Nanobody design against a Streptomyces DUF4440 domain-containing protein

The surface covered by this nanobody runs from a proline-rich loop near the target's N-terminus, along a helix of alanines, leucines and glutamates, to a neighbouring strand. The target is a DUF4440 domain-containing protein from Streptomyces.

Target sequence: MTHSPTLPPAATPGEAPTVELAEAAWLEAMTAGPDPMRPLLHPECVVVHSPVGRIDGVDAFLEHTARMGRITEIEAFDVTVQRFDGVAIVSCLQEMHIVYIPDATPFVVQAAVTRVWVPDGDGWLLAHMQLARRQPPG

Starting binder sequence: QVQLQESGGGLVQAGGSLRLSCVASGRTEFISLRVWFRQAPGKERKFVAAILKRTLLYAESVKGRFTISRDNAKNTVHLQMNSLKPEDTAVYYCHSRDFGRGGAYWGKGTQVTVSS

Predicted structure:
């Protein structure tokens, strides 16, 4: 039996077939709001939301995000991706710009972030995230 | 409604360099994510690099050798590929996402062949 040349994988334009695309989709969803975030979250996702002092499930996290204001810009840097069977772990530094809803007060959150992604079909879902406020060096 | 066209592929000796370009045309004003993938014969399409605003992401196998950049005035994303190895041989595909309107677009690919 010769191995048939593999047909190119079907293009799956709306999917996030690599964890790097899942990361990009997540960062974009954060600036778009809770509705675009939800399909990227595993239903059992846990957010260790250290600046808020809470450990949130999906609904609590998304309710907090909706009440907080609007994230206008986010940058991740020093990004490291570790891959293991059944899981990918992304570690990064993150700068997030927020405008709070009632007063339109701008604020910048500096964080160190861990995101844990698990496979789901041909894509990835966010299963765990921890954010820790950081004081930039200096 | 967005068309992507890759260019800059070719045959190069190991250790050499190539610069790929991908021009976007059509309704491009909300394209936020620009991505390079590659596909070697008989293999799955694999992520190479992405740029989302100021965030840069690279596959581990290309970190330090490849640089993604964008020229917004020309709606073009580039992939500078240095220190090329035979294992970099693949068809390189440009991919772009419009998160606002939900669009996801692919180019037709450009062949890169790295000989020993």

All structures and binding outcomes here are computed predictions, not measurements. Residues are numbered sequentially along each chain, without an antibody numbering scheme. Each step changes binder residues in the incumbent, the best design so far.

1. Valine goes in place of His95 and leucine in place of Phe99, both in CDR3. His95 has no lasting target contact, while Phe99 rests on Ala24, Ala25 and Glu28 of the target helix. The variant is predicted to perform better than the starting design and becomes the incumbent. Val95 also lacks lasting contact, and Leu99 keeps only Glu28. The pose shifts, bringing binder Phe47 onto target Leu21 and binder Leu57 onto target Ala24, so the smaller side chains may let the binder settle better.

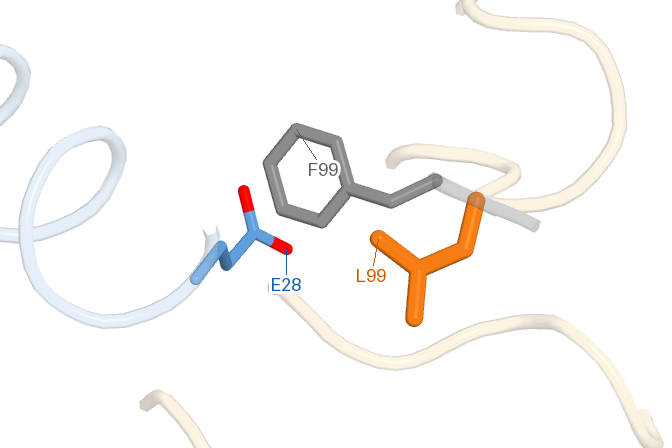
Leucine (orange) in place of Phe99 (gray, old binder overlaid on the new pose), with target Glu28 (blue). Dashes in these pictures mark polar contacts in a single prediction; the text counts only contacts that most of the models share.

2. Tyrosine goes in place of Leu57 in CDR2 and glutamate in place of Ala104 in CDR3. Leu57 lies against target Glu20, Ala24 and Val79, and Ala104 grazes target Ala11. The pair is likely an improvement and is carried forward. Tyr57 keeps those partners and adds target Glu23, while Glu104 reaches target Leu7 and Ala10. Both larger side chains cover more surface, which may outweigh the loss of binder Phe37's contact with target Leu21.

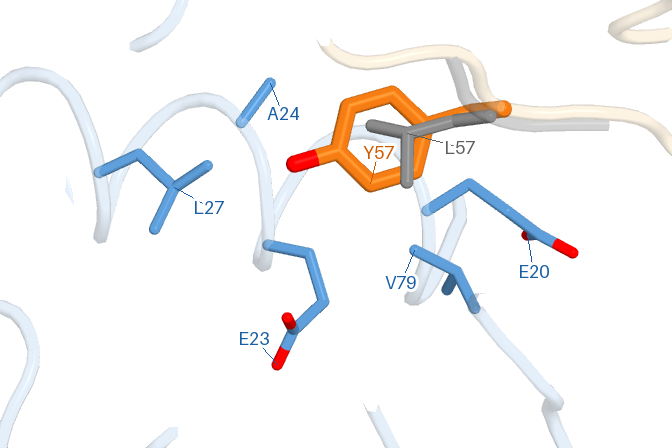
Tyrosine in place of Leu57, with target Glu20, Glu23, Ala24, Leu27 and Val79.

3. Lysine goes in place of Tyr58 in CDR2 and threonine in place of Arg97 in CDR3. Tyr58 brushes target Glu20, while Arg97 hydrogen-bonds to the backbone of target Ala11 and forms a salt bridge with Glu28. The predicted effect on binding is strongly unfavorable. No reliable pose emerges. Threonine has neither arginine's reach nor its charge, a plausible cause, though Lys58 may contribute.

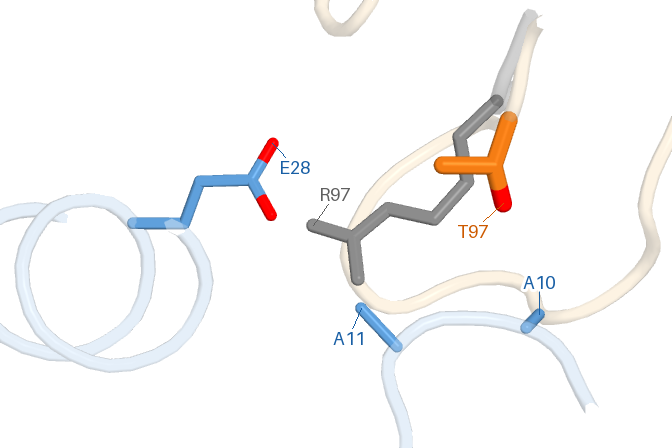
Threonine in place of Arg97, overlaid on the earlier pose, with target Ala10, Ala11 and Glu28.

4. Alanine goes in place of Tyr57 and glutamine in place of Arg97. Tyr57 covers target Glu20, Glu23, Ala24 and Val79, and Arg97 links target Ala11 and Glu28. With these changes, the complex is expected to form far less readily. The variant cannot be placed with confidence, perhaps because it gives up both a broad ring and a salt bridge.

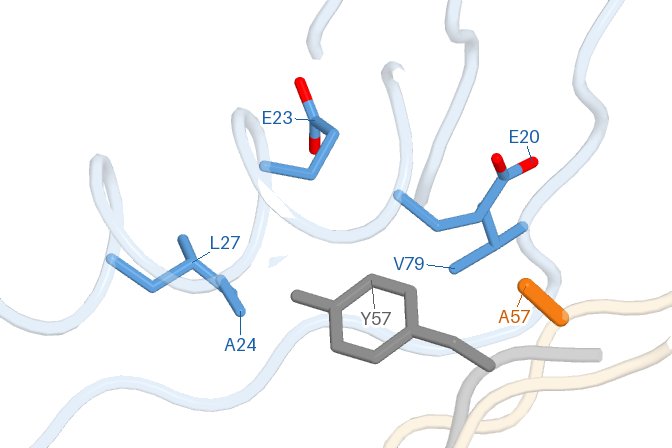
Alanine in place of Tyr57, with target Glu20, Glu23, Ala24, Leu27 and Val79.

5. Lysine goes in place of Thr55 in CDR2 and arginine in place of Glu104. Thr55 sits against target Leu27 and Ala76, hydrogen-bonding to the latter's backbone, and Glu104 meets target Leu7 and Ala10. This form is predicted to grip the target far less tightly. Its pose is uncertain. Although the target is acidic, both positive charges replace residues with nonpolar partners, and lysine may not fit threonine's niche.

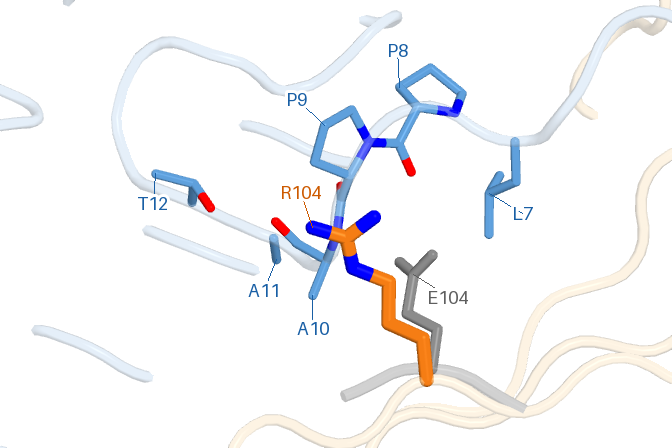
Arginine in place of Glu104, overlaid on the earlier pose, with target Leu7 through Thr12.

6. Tyrosine goes in place of Leu52 and arginine in place of Lys53, both in CDR2. Leu52 contacts target Ala24, Leu27 and Glu28, while Lys53 skims target Thr72. The variant is a stronger predicted binder and becomes the incumbent. Tyr52 keeps the packing and hydrogen-bonds to Glu28's side chain and backbone, whereas Arg53 makes only glancing contacts. In the shifted pose, binder Phe37 regains target Leu21 and binder Leu99 gains target Ala24, while binder Phe47 leaves Leu21 and binder Ser32 loses its hydrogen bond to Glu28. The tyrosine's bonds are a plausible reason, though neither change is tested alone.

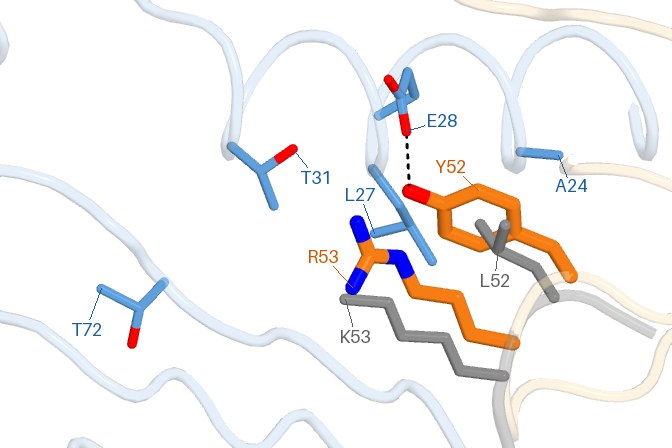
Tyrosine in place of Leu52 and arginine in place of Lys53, with target Ala24, Leu27, Glu28, Thr31 and Thr72.

7. Lysine goes in place of Arg53 and leucine in place of its CDR2 neighbour Arg54. Arg53 grazes target Glu28, Thr31 and Thr72, and Arg54 forms salt bridges with Glu73 and Glu75 on the target strand. The variant is computed to perform far worse than the incumbent. Lys53 brushes Glu28, and Leu54 touches Glu75 but cannot pair with its charge. The pose moves, and binder Tyr52 loses its bond to Glu28's backbone. The missing salt bridges are a likely cause.

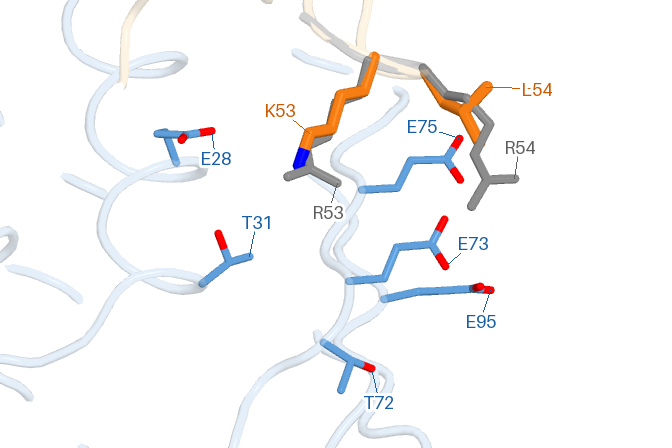
Lysine in place of Arg53 and leucine in place of Arg54, with target Glu28, Glu73, Glu75 and Glu95.

8. Serine goes in place of Arg53, at the interface's edge, and tyrosine in place of Arg54, the partner of target Glu73 and Glu75. This is likely a large setback. No dependable pose is found, possibly because the loop sheds two positive charges beside an acidic patch.

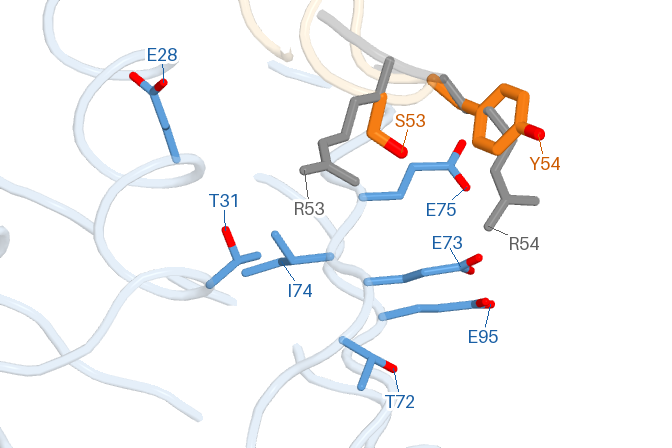
Serine in place of Arg53 and tyrosine in place of Arg54, with target Glu28, Thr72, Glu73 and Glu75.

9. Phenylalanine goes in place of Tyr52, which hydrogen-bonds to target Glu28, and lysine in place of Arg54, which bridges target Glu73 and Glu75. The modelled effect is highly unfavorable for binding, and the new contacts cannot be assigned. Ring and charge both survive, suggesting that the tyrosine hydroxyl, arginine's forked guanidinium group, or both matter.

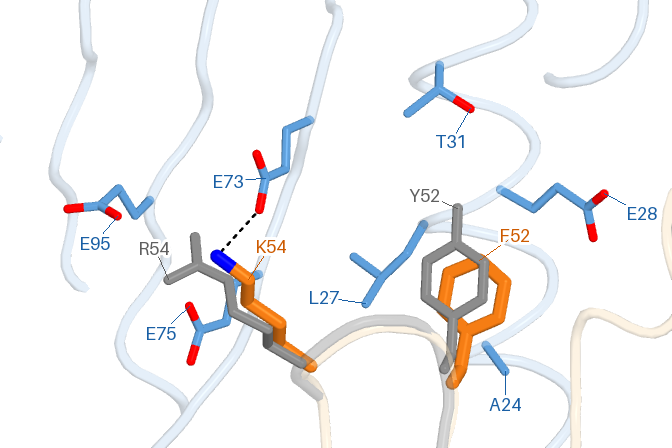
Phenylalanine in place of Tyr52 and lysine in place of Arg54, with target Leu27, Glu28, Glu73 and Glu75.

10. Asparagine goes in place of Tyr57 and histidine in place of Leu99. Tyr57 spans target Glu20, Glu23, Ala24 and Val79, and Leu99 lies on target Ala24, Ala25 and Glu28. The complex is predicted to form much less readily, with no trustworthy pose. These more polar replacements probably cover the helix's alanines poorly.

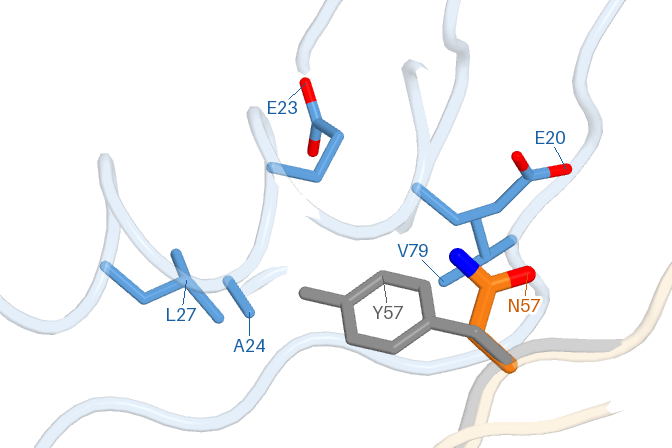
Asparagine in place of Tyr57, overlaid on the earlier pose, with target Glu20, Glu23, Ala24 and Val79.

11. Arginine goes in place of Tyr52 and asparagine in place of Arg97. Tyr52 engages target Ala24, Leu27 and Glu28, while Arg97 by now only brushes target Leu21. This form is expected to grip the target less tightly. In a shifted pose, Arg52 keeps Leu27, forms salt bridges with target Glu28 and Glu75, and bonds to the backbone of target Ile74. Asn97 grazes target Ala11. Binder Arg54 trades its Glu75 salt bridge for target Glu95, and the backbones of binder Arg54 and Thr55 bond to Glu75. The added polar contacts apparently fail to repay the loss of tyrosine's fit, though Asn97 may share the cost.

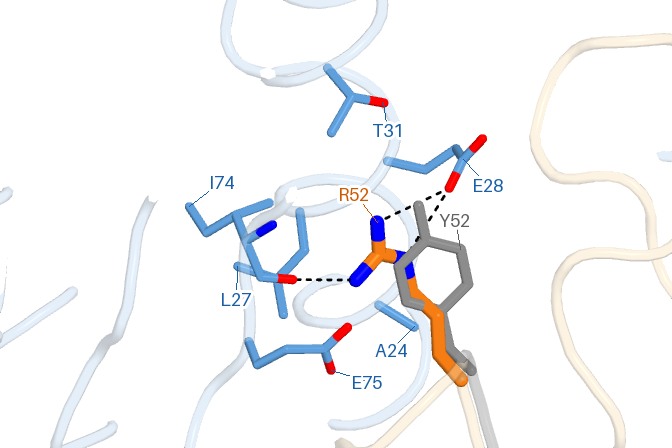
Arginine in place of Tyr52, with target Ala24, Leu27, Glu28, Ile74 and Glu75.

12. Histidine goes in place of Arg54, which pairs with target Glu73 and Glu75, and lysine in place of Leu99, which covers target Ala24, Ala25 and Glu28. The variant is a far weaker predicted binder, and its placement is unresolved. Histidine is short and mostly neutral, so it probably cannot sustain the salt bridges, and lysine may bring charge onto a partly nonpolar patch.

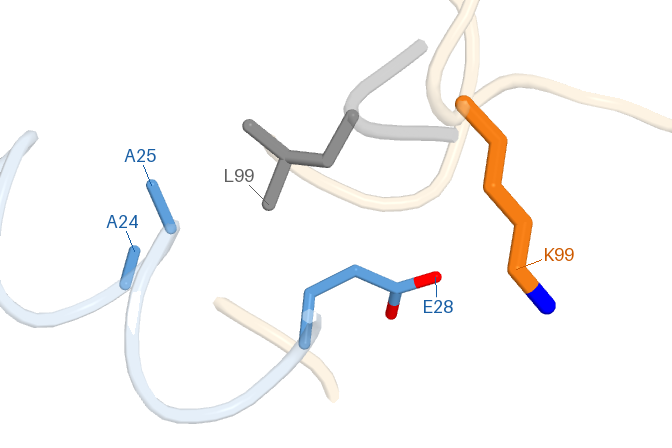
Lysine in place of Leu99, overlaid on the earlier pose, with target Ala24, Ala25 and Glu28.

13. Phenylalanine goes in place of Tyr57 and serine in place of Gly100 in CDR3. Tyr57 touches target Glu20, Glu23, Ala24 and Val79, and Gly100 skims target Glu28. The variant is predicted to perform far worse than the incumbent. Phe57 loses Val79, and Ser100 has no lasting contact. As the pose shifts, binder Tyr52 loses Ala24 and its hydrogen bonds to Glu28. The binder's seating may depend on Tyr57's hydroxyl, glycine's backbone freedom, or both.

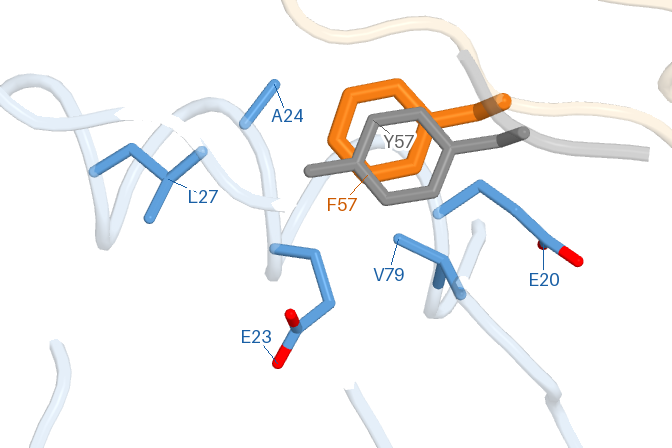
Phenylalanine in place of Tyr57, with target Glu20, Glu23, Ala24, Leu27 and Val79.

14. Serine goes in place of Ala50 in CDR2 and methionine in place of Tyr105 in CDR3. The old residues lightly touch target Leu21 and Thr6, respectively. The pair is likely a major setback and yields no reliable pose. Such slight contacts do not explain the result.

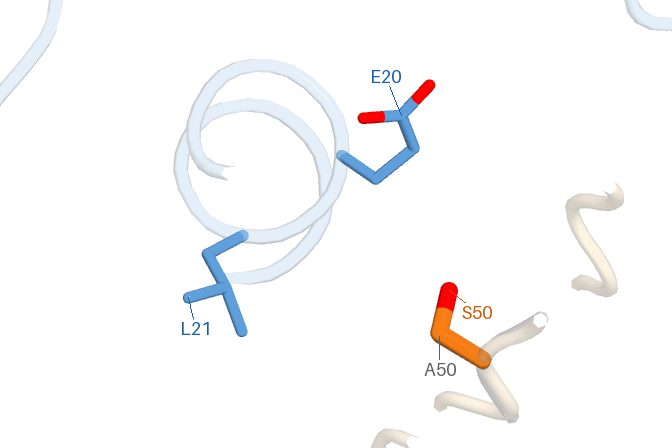
Serine in place of Ala50, with target Glu20 and Leu21.

15. Lysine goes in place of Tyr58, which grazes target Glu20, and serine in place of Tyr105, which grazes target Thr6. The computed effect on binding is strongly unfavorable. Lys58 still brushes Glu20 and Ser105 has no lasting contact, too small a difference to explain the outcome. Replacing these tyrosines also accompanies large losses in steps 3 and 14, so they may support the binder's own shape.

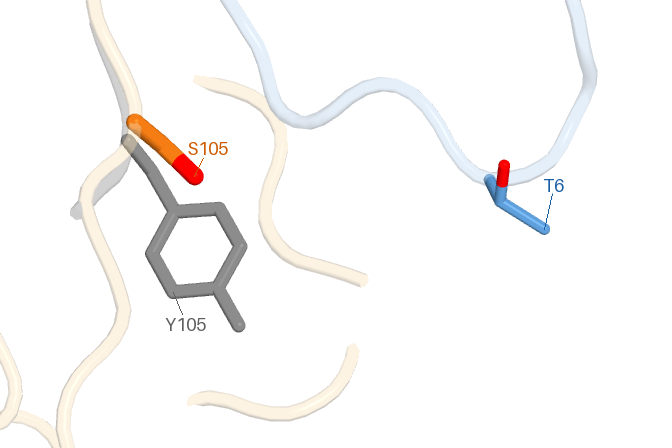
Serine in place of Tyr105, with target Thr6.

The best design is the incumbent from step 6, predicted to bind far better than the start. It carries Tyr52, Arg53, Tyr57, Val95, Leu99 and Glu104.

Final binder sequence: QVQLQESGGGLVQAGGSLRLSCVASGRTEFISLRVWFRQAPGKERKFVAAIYRRTLYYAESVKGRFTISRDNAKNTVHLQMNSLKPEDTAVYYCVSRDLGRGGEYWGKGTQVTVSS

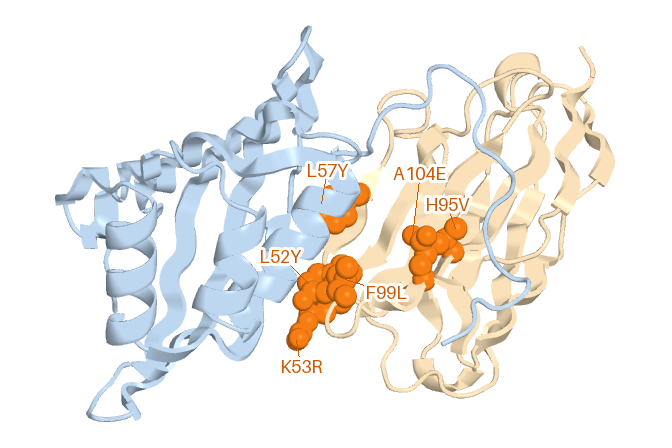
The final complex, with the target pale blue, the binder pale orange and side chains that differ from the start as orange spheres.

Since every step pairs two changes, preferences at single positions are inferences. The predictions favor an interface led by CDR2: arginine at 54 for target Glu73 and Glu75, tyrosine at 52 to cover the helix and bond to target Glu28, compact threonine at 55 against target Ala76, and tyrosine at 57 reaching from the helix to target Val79. They also favor nonpolar cover for the helix, with binder Leu99 and Leu33 at target Ala24 and binder Val35 and Phe37 at target Leu21.

The predictions disfavor variants with polar or charged residues at binder position 99, small ones at 57, or added positive charge at 55 and 104, despite the target's acidity. They also argue for caution with conservative swaps at 52, 54 and 57, and with replacing Tyr58, Arg97 or Tyr105 merely because they make little contact.